# Designing a nanobody against the helix and strand surface of PqqD

The landmark of this site is a helical histidine, whose ring can both pack against side chains and form hydrogen bonds. It belongs to coenzyme PQQ synthesis protein D (PqqD) from Insolitispirillum peregrinum. All structures and binding effects here come from computation, not experiment.

Target sequence: MIEETDMISRNQTILSVDVHDETVLFSAKNGMYYNLSATSREIWARLADPIRVGSLYDDLTSFYGGERAVIATDAGAFLLHLQGLGVVEVTRGPVGSE

Starting nanobody: QVQLVESGGSLVQPGGSLRLSCAASGRTFSIKRVGWFRQAPGKEREFVAAINLRFDILNYADSAKGRFTLSRDNTKNTVYLQMNSLKPDDTAVYYCAASVDNGGQFSPDSADYWGQGTQVTVSS

Backbone model:
């Protein structure tokens, strides 16, 4: 699962272009195009640079308002989906010691 | 359970257009993904296009991008595949498929429900 202490970033091989009110992703590896709109597009935009997952949830909560727990649940499911498509990468946060 | 019924398959000339429909009935609230696959004679069933109903993500195979457009009506019980600039290589049986989960790339192995198929023939 994706934890709030994890770092998330776009897979460097994914091309991303904005077309009107959508963002189109292309995965050469999969030979697939993905059109993102609305909230999916908004979350993707916030992944332009690597970000801590908890910070992403804080940003989304500030932007949309409402309950952070609900936002974290919904956004977390979306991030897991993106990871399953191979368009993002998740890196565990630093382990203490050493 | 869910039933999927395709319609709209026909014989068309190269360069022509065709619109396929997939009507879903039954317990459709459980469906997370709906899309189209196709199978040409002697080939394996291949992904064409799908929509993730939870995240509103449209997904197209490279062979379909730019020529085919997936859409749904406001009731979300019917999905359409508008096919333009049809080529003989598009000749196949087109299947509607649906899945109850959101994991990974939609594939024949991840589909929970299938329609009966509708024949599209692009021929001179």
């Amino acid at each position: 699962m994706i934890e709030e202490t994890d770092m998330i970033s776009r897979n460097q091989t994914i091309l991303s272009v904005d077309v009107h009110d959508e963002t189109v992703l292309f995965s050469a590896k999969n030979g697939m195009y993905y059109n993102l709109s609305a909230t999916s597009r908004e979350i993707w935009a916030r992944l332009a640079d690597p970000i801590r997952v908890g910070s992403l949830y804080d940003d989304l909560t500030s932007f949309y308002g409402g309950e952070r727990a609900v936002i974290a649940t919904d956004a977390g499911a979306f991030l897991l989906h993106l990871q399953g498509l191979g368009v993002v990468e998740v890196t565990r946060g630093p382990v203490g010691s050493e | 359970q869910v039933q999927l019924v395709e319609s709209g398959g026909s014989l068309v000339q190269p360069g022509g257009s065709l619109r396929l429909s997939c009507a879903a009935s039954g317990r459709t609230f459980s469906i997370k993904r709906v899309g189209w696959f196709r199978q040409a004679p002697g080939k394996e069933r291949e992904f064409v296009a799908a929509i993730n109903l939870r995240f509103d993500i449209l997904n197209y195979a490279d062979s379909a991008k730019g020529r085919f457009t997936l859409s749904r009506d406001n009731t979300k019980n019917t999905v359409y595949l508008q096919m333009n600039s049809l080529k003989p290589d598009d000749t196949a049986v087109y299947y509607c498929a649906a899945s109850v989960d959101n994991g990974g790339q939609f594939s024949p192995d991840s589909a929970d429900y299938w329609g009966q198929g509708t024949q599209v023939t692009v021929s001179s």

Numbering is sequential along each chain, with no antibody scheme. The histidine is target H81, approached by the binder's CDR2 and CDR3. Nearby, binder L58, Y60 and D62 pair backbone to backbone with target N35, Y33 and G31. Each design modifies the baseline, meaning the best design up to that point.

## The helical face around H81

The binder with F55->L is predicted to be a much weaker hit than the baseline. In CDR2, F55 packs against target A77, F78 and H81 while its backbone hydrogen-bonds to target S40. With leucine, no reliable pose emerges. It is still hydrophobic, but probably lacks the reach and flat face to cover this patch.

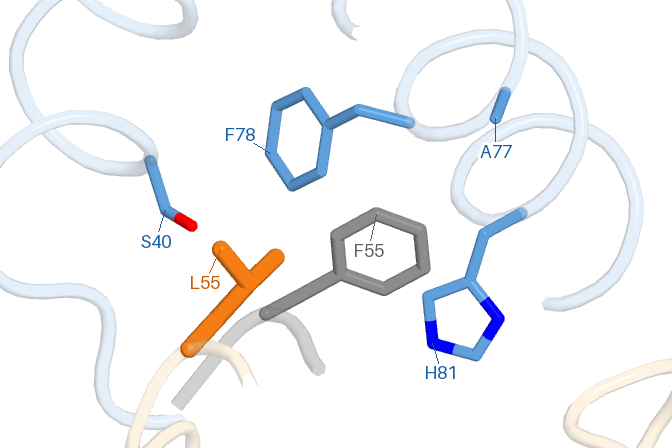
F55->L overlaid on the earlier pose beside target S40, A77, F78 and H81, with the old side chain gray, the new one orange and target residues blue. Dashes in these pictures mark polar contacts in a single prediction; the text follows the consensus of the predictions, so the two can differ.

Once N102->S is introduced, the modelled interaction weakens sharply. This CDR3 residue keeps its backbone hydrogen bond to target H81, but binder N59 loses its bond to the target Y33 backbone, and binder Q105 trades target M32 for L85. The asparagine side chain may help shape the loop.

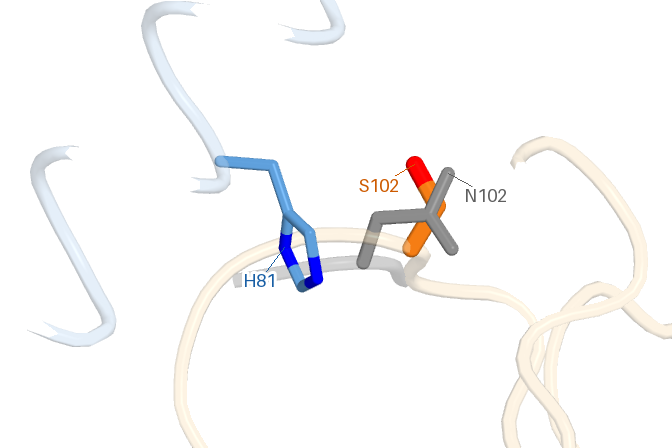
N102->S beside target H81.

## The strand edge and CDR2

Following I57->V + L58->W + S99->A, the complex is predicted to be more stable, and this becomes the baseline. In CDR2, I57 touches target Y34, L36 and F78, whereas valine keeps only L36. W58 preserves the backbone pairing with target N35, and CDR3 position 99 has no steady contact either way. Elsewhere, binder D62 adds packing on target G31, and binder G103 gains a backbone hydrogen bond to target H81. The fit may improve overall, but no single substitution can take the credit.

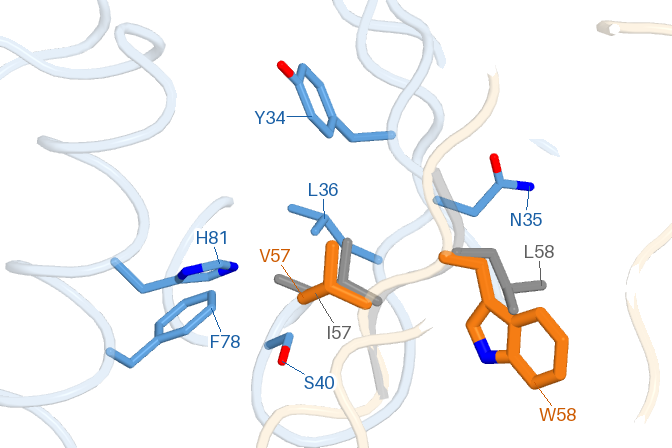
I57->V + L58->W with target Y34, N35, L36 and F78.

## The loops facing the helix

N102->H, placed in the baseline, shifts predicted binding very unfavorably. Asparagine's backbone bond to target H81 gives way to a complex that cannot be modelled confidently. A ring may be too bulky for this turn.

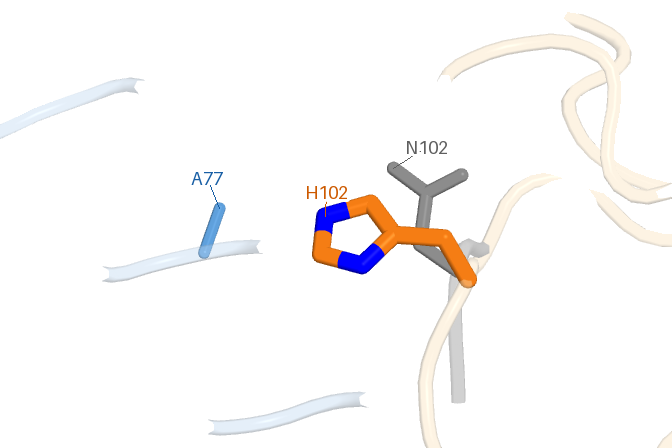
N102->H near target A77.

I'd call N102->S, on this baseline, a heavy loser for predicted binding. Its backbone bond to target H81 survives, and binder G104 replaces G103 as another partner for that histidine. However, the binder loses R54's salt bridge to target D74 and, again, N59's bond to target Y33. With both smaller and larger residues failing, I infer that asparagine's particular geometry matters.

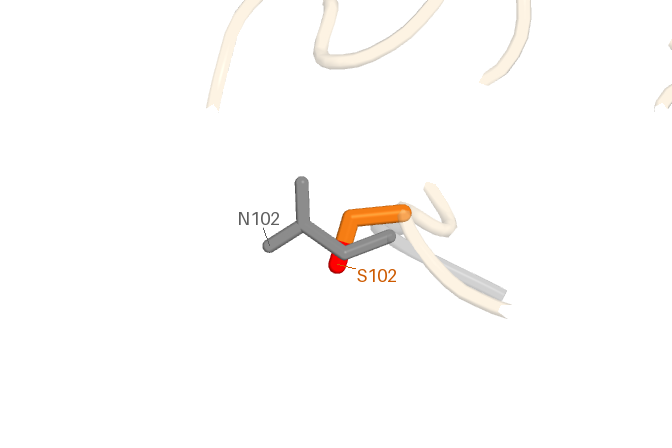
N102->S, with no target residue close enough to draw.

Computationally, the binder carrying F55->L + N59->R + G103->Y binds far less favorably than the baseline. The substitutions affect F55's helix packing, N59's contacts with target Y33 and Y34, and G103's bond to target H81. No dependable pose results. F55->L is already damaging alone, so this says little about the other two.

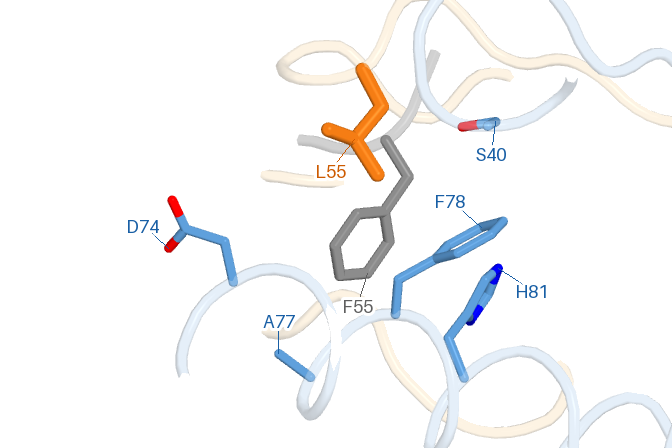
F55->L overlaid on the earlier pose among target S40, D74, A77, F78 and H81.

With G104->N, the binder is a much weaker predicted hit. This CDR3 glycine only grazes target H81, G84 and L85, yet asparagine leaves the binding mode uncertain. There may be no room for a side chain, or the loop may need backbone angles that favor glycine.

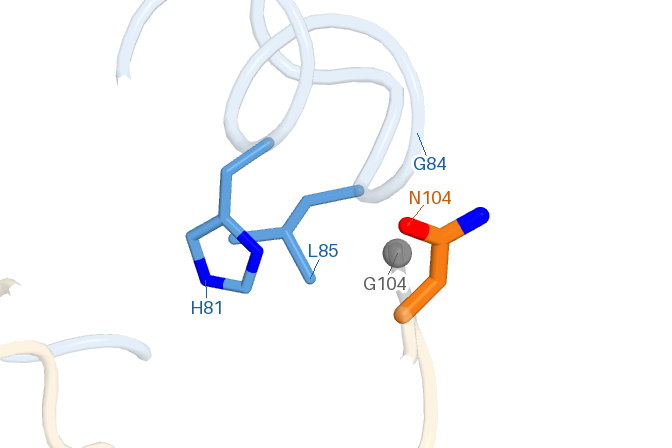
G104->N beside target H81, G84 and L85.

Once N52->K + F55->I + G104->T is introduced, the computed interaction weakens greatly. N52 in CDR2 and G104 both brush target H81, while F55 packs on it, and the variant has no convincing pose. Adding a charge, removing a ring and replacing a glycine could each disturb this area, and their effects cannot be separated.

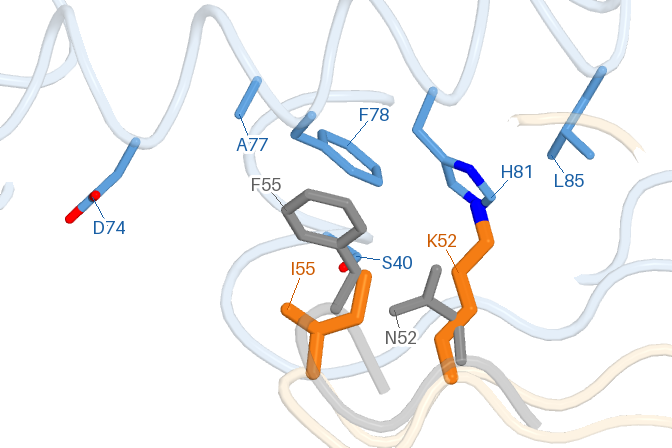
N52->K + F55->I overlaid on the earlier pose near target A77, F78, H81 and L85.

## Behind the contact surface

Following D112->E, the modelled complex is more stable, so the substitution is carried forward. Neither acid makes steady target contact at this CDR3 position, though binder N52 now packs against target H81. The longer side chain might adjust how the loops sit, but the contacts do not establish a cause.

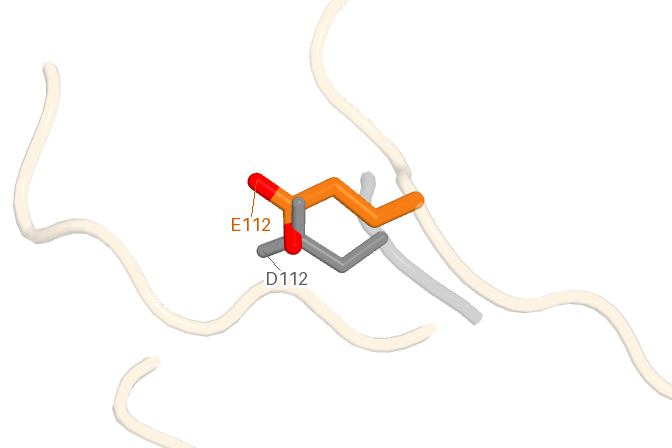
D112->E, with no target residue within drawing range.

K32->E moves predicted binding strongly in the unfavorable direction. This binder CDR1 position has no lasting target contact with either residue, but binder N102 loses its bond to target H81. Charge reversal may disturb neighboring CDR3, or sit poorly with a target that is acidic overall.

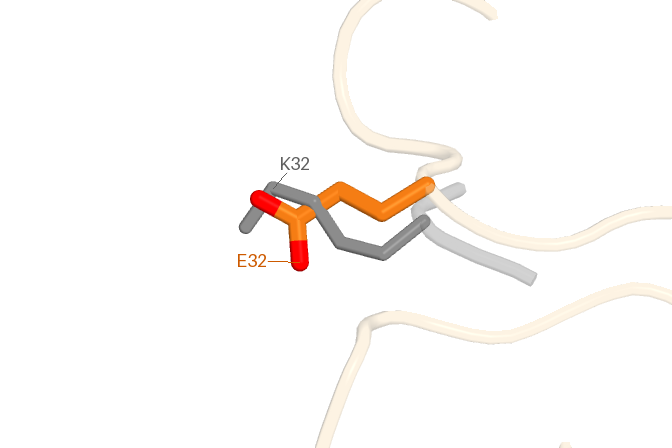
K32->E, with no target residue near enough to show.

## The patch formed by A77, F78, L80 and H81

I'd rate F55->L in the current baseline a major loss for predicted binding. The phenylalanine still covers target A77, F78 and H81, and leucine again yields no trustworthy pose. The retained substitutions apparently do not compensate for the ring.

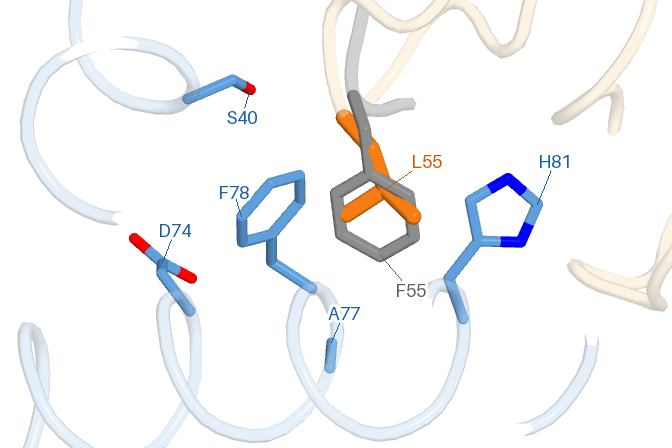
F55->L with target S40, D74, A77, F78 and H81.

The binder carrying G103->I is computed to bind more favorably and becomes the baseline. Glycine offers a backbone bond to target H81. Isoleucine instead packs on target L80 and H81, while binder G104 takes over the hydrogen bonding. Binder N52 loses its packing on H81, and binder Q105 its packing on target M32. Covering the hydrophobic L80 plausibly outweighs those losses.

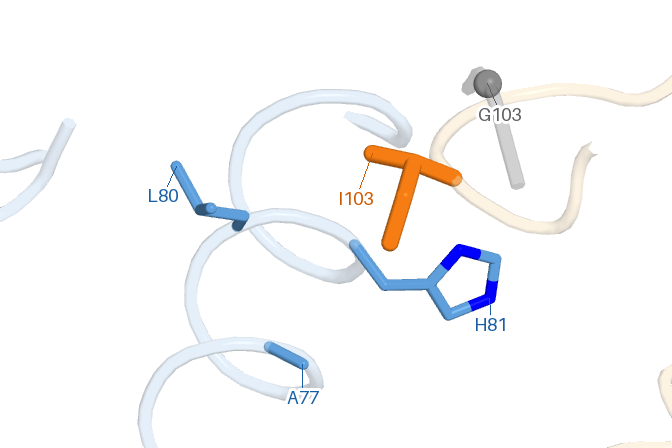
G103->I beside target A77, L80 and H81.

## Where the strand meets the helix

The binder with V57->I + I103->R + Q105->P is a far weaker predicted hit. In the baseline, V57 packs on target Y34 and L36, I103 covers target L80 and H81, and Q105 in CDR3 hydrogen-bonds to target Y34. The variant cannot be placed confidently. Arginine brings charge to a hydrophobic contact and proline removes the side-chain amide, but neither is isolated here.

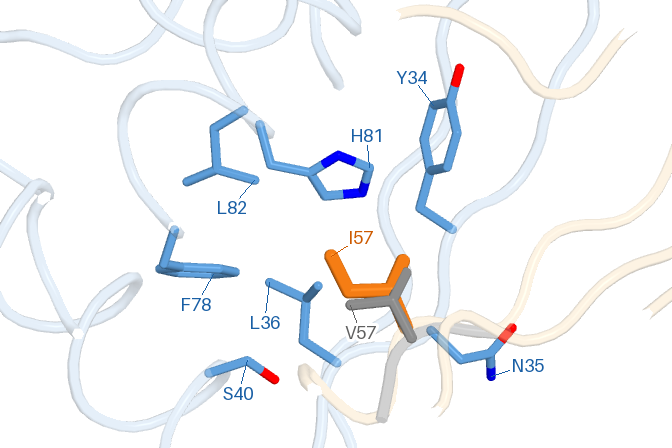
V57->I with target Y34, L36, F78 and H81.

Once W58->Q + N59->L + Q105->M is introduced, the predicted interaction becomes much weaker. Q58 keeps the backbone pairing with target N35. L59 packs on target M32, Y34 and L85, and M105 on M32 and L85, but the hydrogen bonds from N59 to target Y33 and from Q105 to target Y34 disappear.

Elsewhere, binder N52 and R54 regain target H81 and D74, V57 swaps target Y34 for F78, and D62 and I103 stop packing on target G31 and L80. My reading is that extra hydrophobic contact cannot replace well-placed polar groups, though losing tryptophan may also contribute.

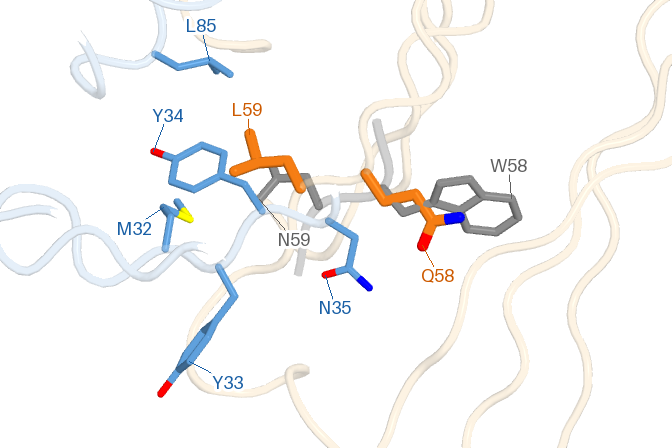
W58->Q + N59->L with target M32, Y33, Y34, N35 and L85.

## Side chains around H81 and L85

Following F55->Y, the complex is predicted to be far less stable. Tyrosine retains the ring that packs on target A77, F78 and H81, yet gives no reliable pose. Its hydroxyl may lack room or a polar partner, which suggests the patch needs phenylalanine's size as well as its nonpolar character.

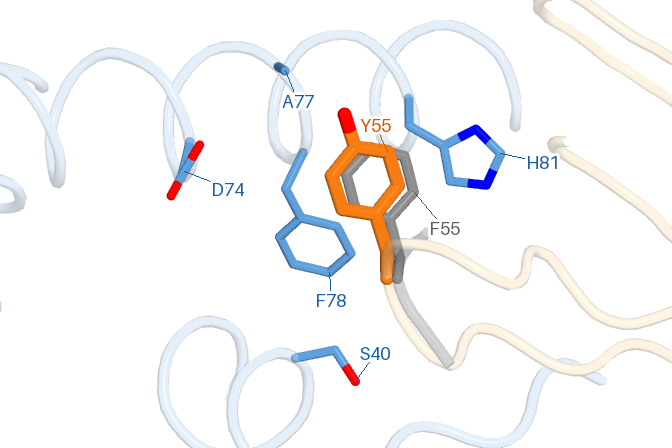
F55->Y among target S40, D74, A77, F78 and H81.

N59->F + I103->Y + Q105->L shifts computed binding steeply for the worse. It removes the amides that bond to target Y33 and Y34 and puts a larger ring where isoleucine meets target L80. The pose is unresolved, so crowding and lost hydrogen bonds both remain possible causes.

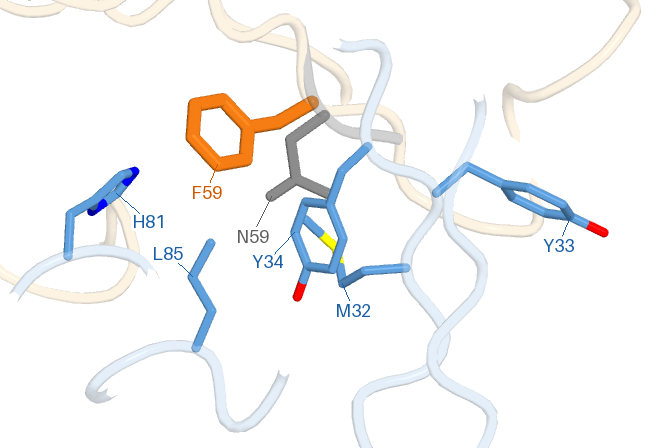
N59->F with target M32, Y33, Y34, H81 and L85.

I'd call G104->Q a big loser for predicted binding. The glycine backbone now bonds to target H81, and glutamine leaves no credible pose. As with asparagine, tight space or backbone strain would fit.

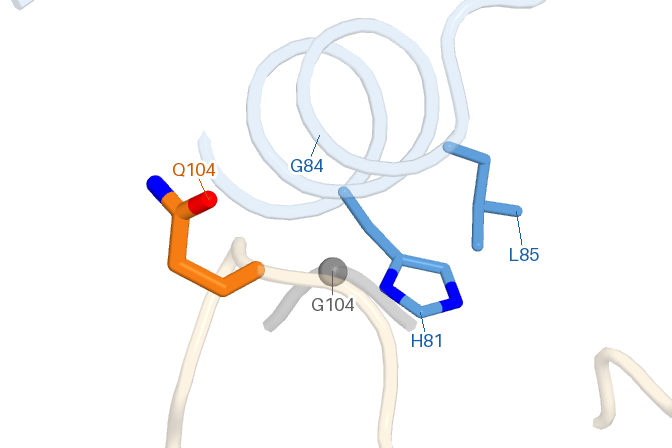
G104->Q beside target H81, G84 and L85.

## What this target wants

The best design carries I57->V + L58->W + S99->A + G103->I + D112->E. It is predicted to bind far better than the starting nanobody, with a confidently modelled interface.

Final sequence: QVQLVESGGSLVQPGGSLRLSCAASGRTFSIKRVGWFRQAPGKEREFVAAINLRFDVWNYADSAKGRFTLSRDNTKNTVYLQMNSLKPDDTAVYYCAAAVDNIGQFSPDSAEYWGQGTQVTVSS

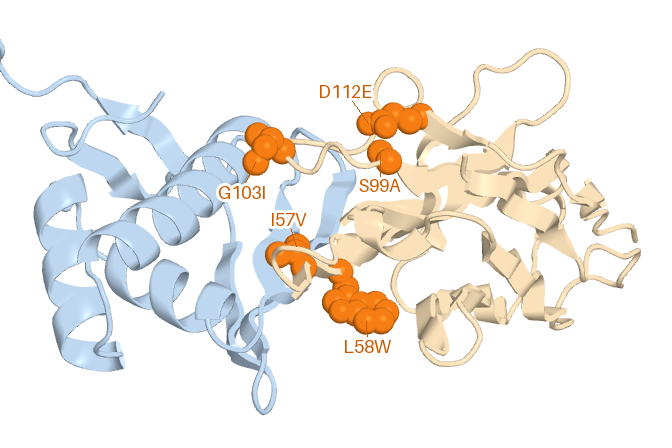
The final complex, with the target pale blue, the binder pale orange and side chains that differ from the start as orange spheres.

On the helix, the predictions favor phenylalanine at binder position 55 over target A77, F78 and H81, and isoleucine at 103 against target L80 and H81. Asparagine at 102 and glycine at 104 flank that isoleucine, both bonding to H81 through their backbones.

Along the strand, they favor keeping binder 58, 60 and 62 paired with target N35, Y33 and G31, supported by binder F47 on target M32 and binder K65 on Y33 and N35. Binder V57 supplies hydrophobic packing, D56 bonds to target S37, and amides at 59 and 105 reach target Y33 and Y34. The evidence for those amides, and for V57, W58 and A99, comes from combined substitutions.

Away from the surface, the predictions prefer glutamate at binder 112 and lysine over glutamate at binder 32. They argue against leucine or tyrosine at 55, serine or histidine at 102, adding a side chain at 104, and trading the strand's hydrogen bonds for hydrophobic bulk.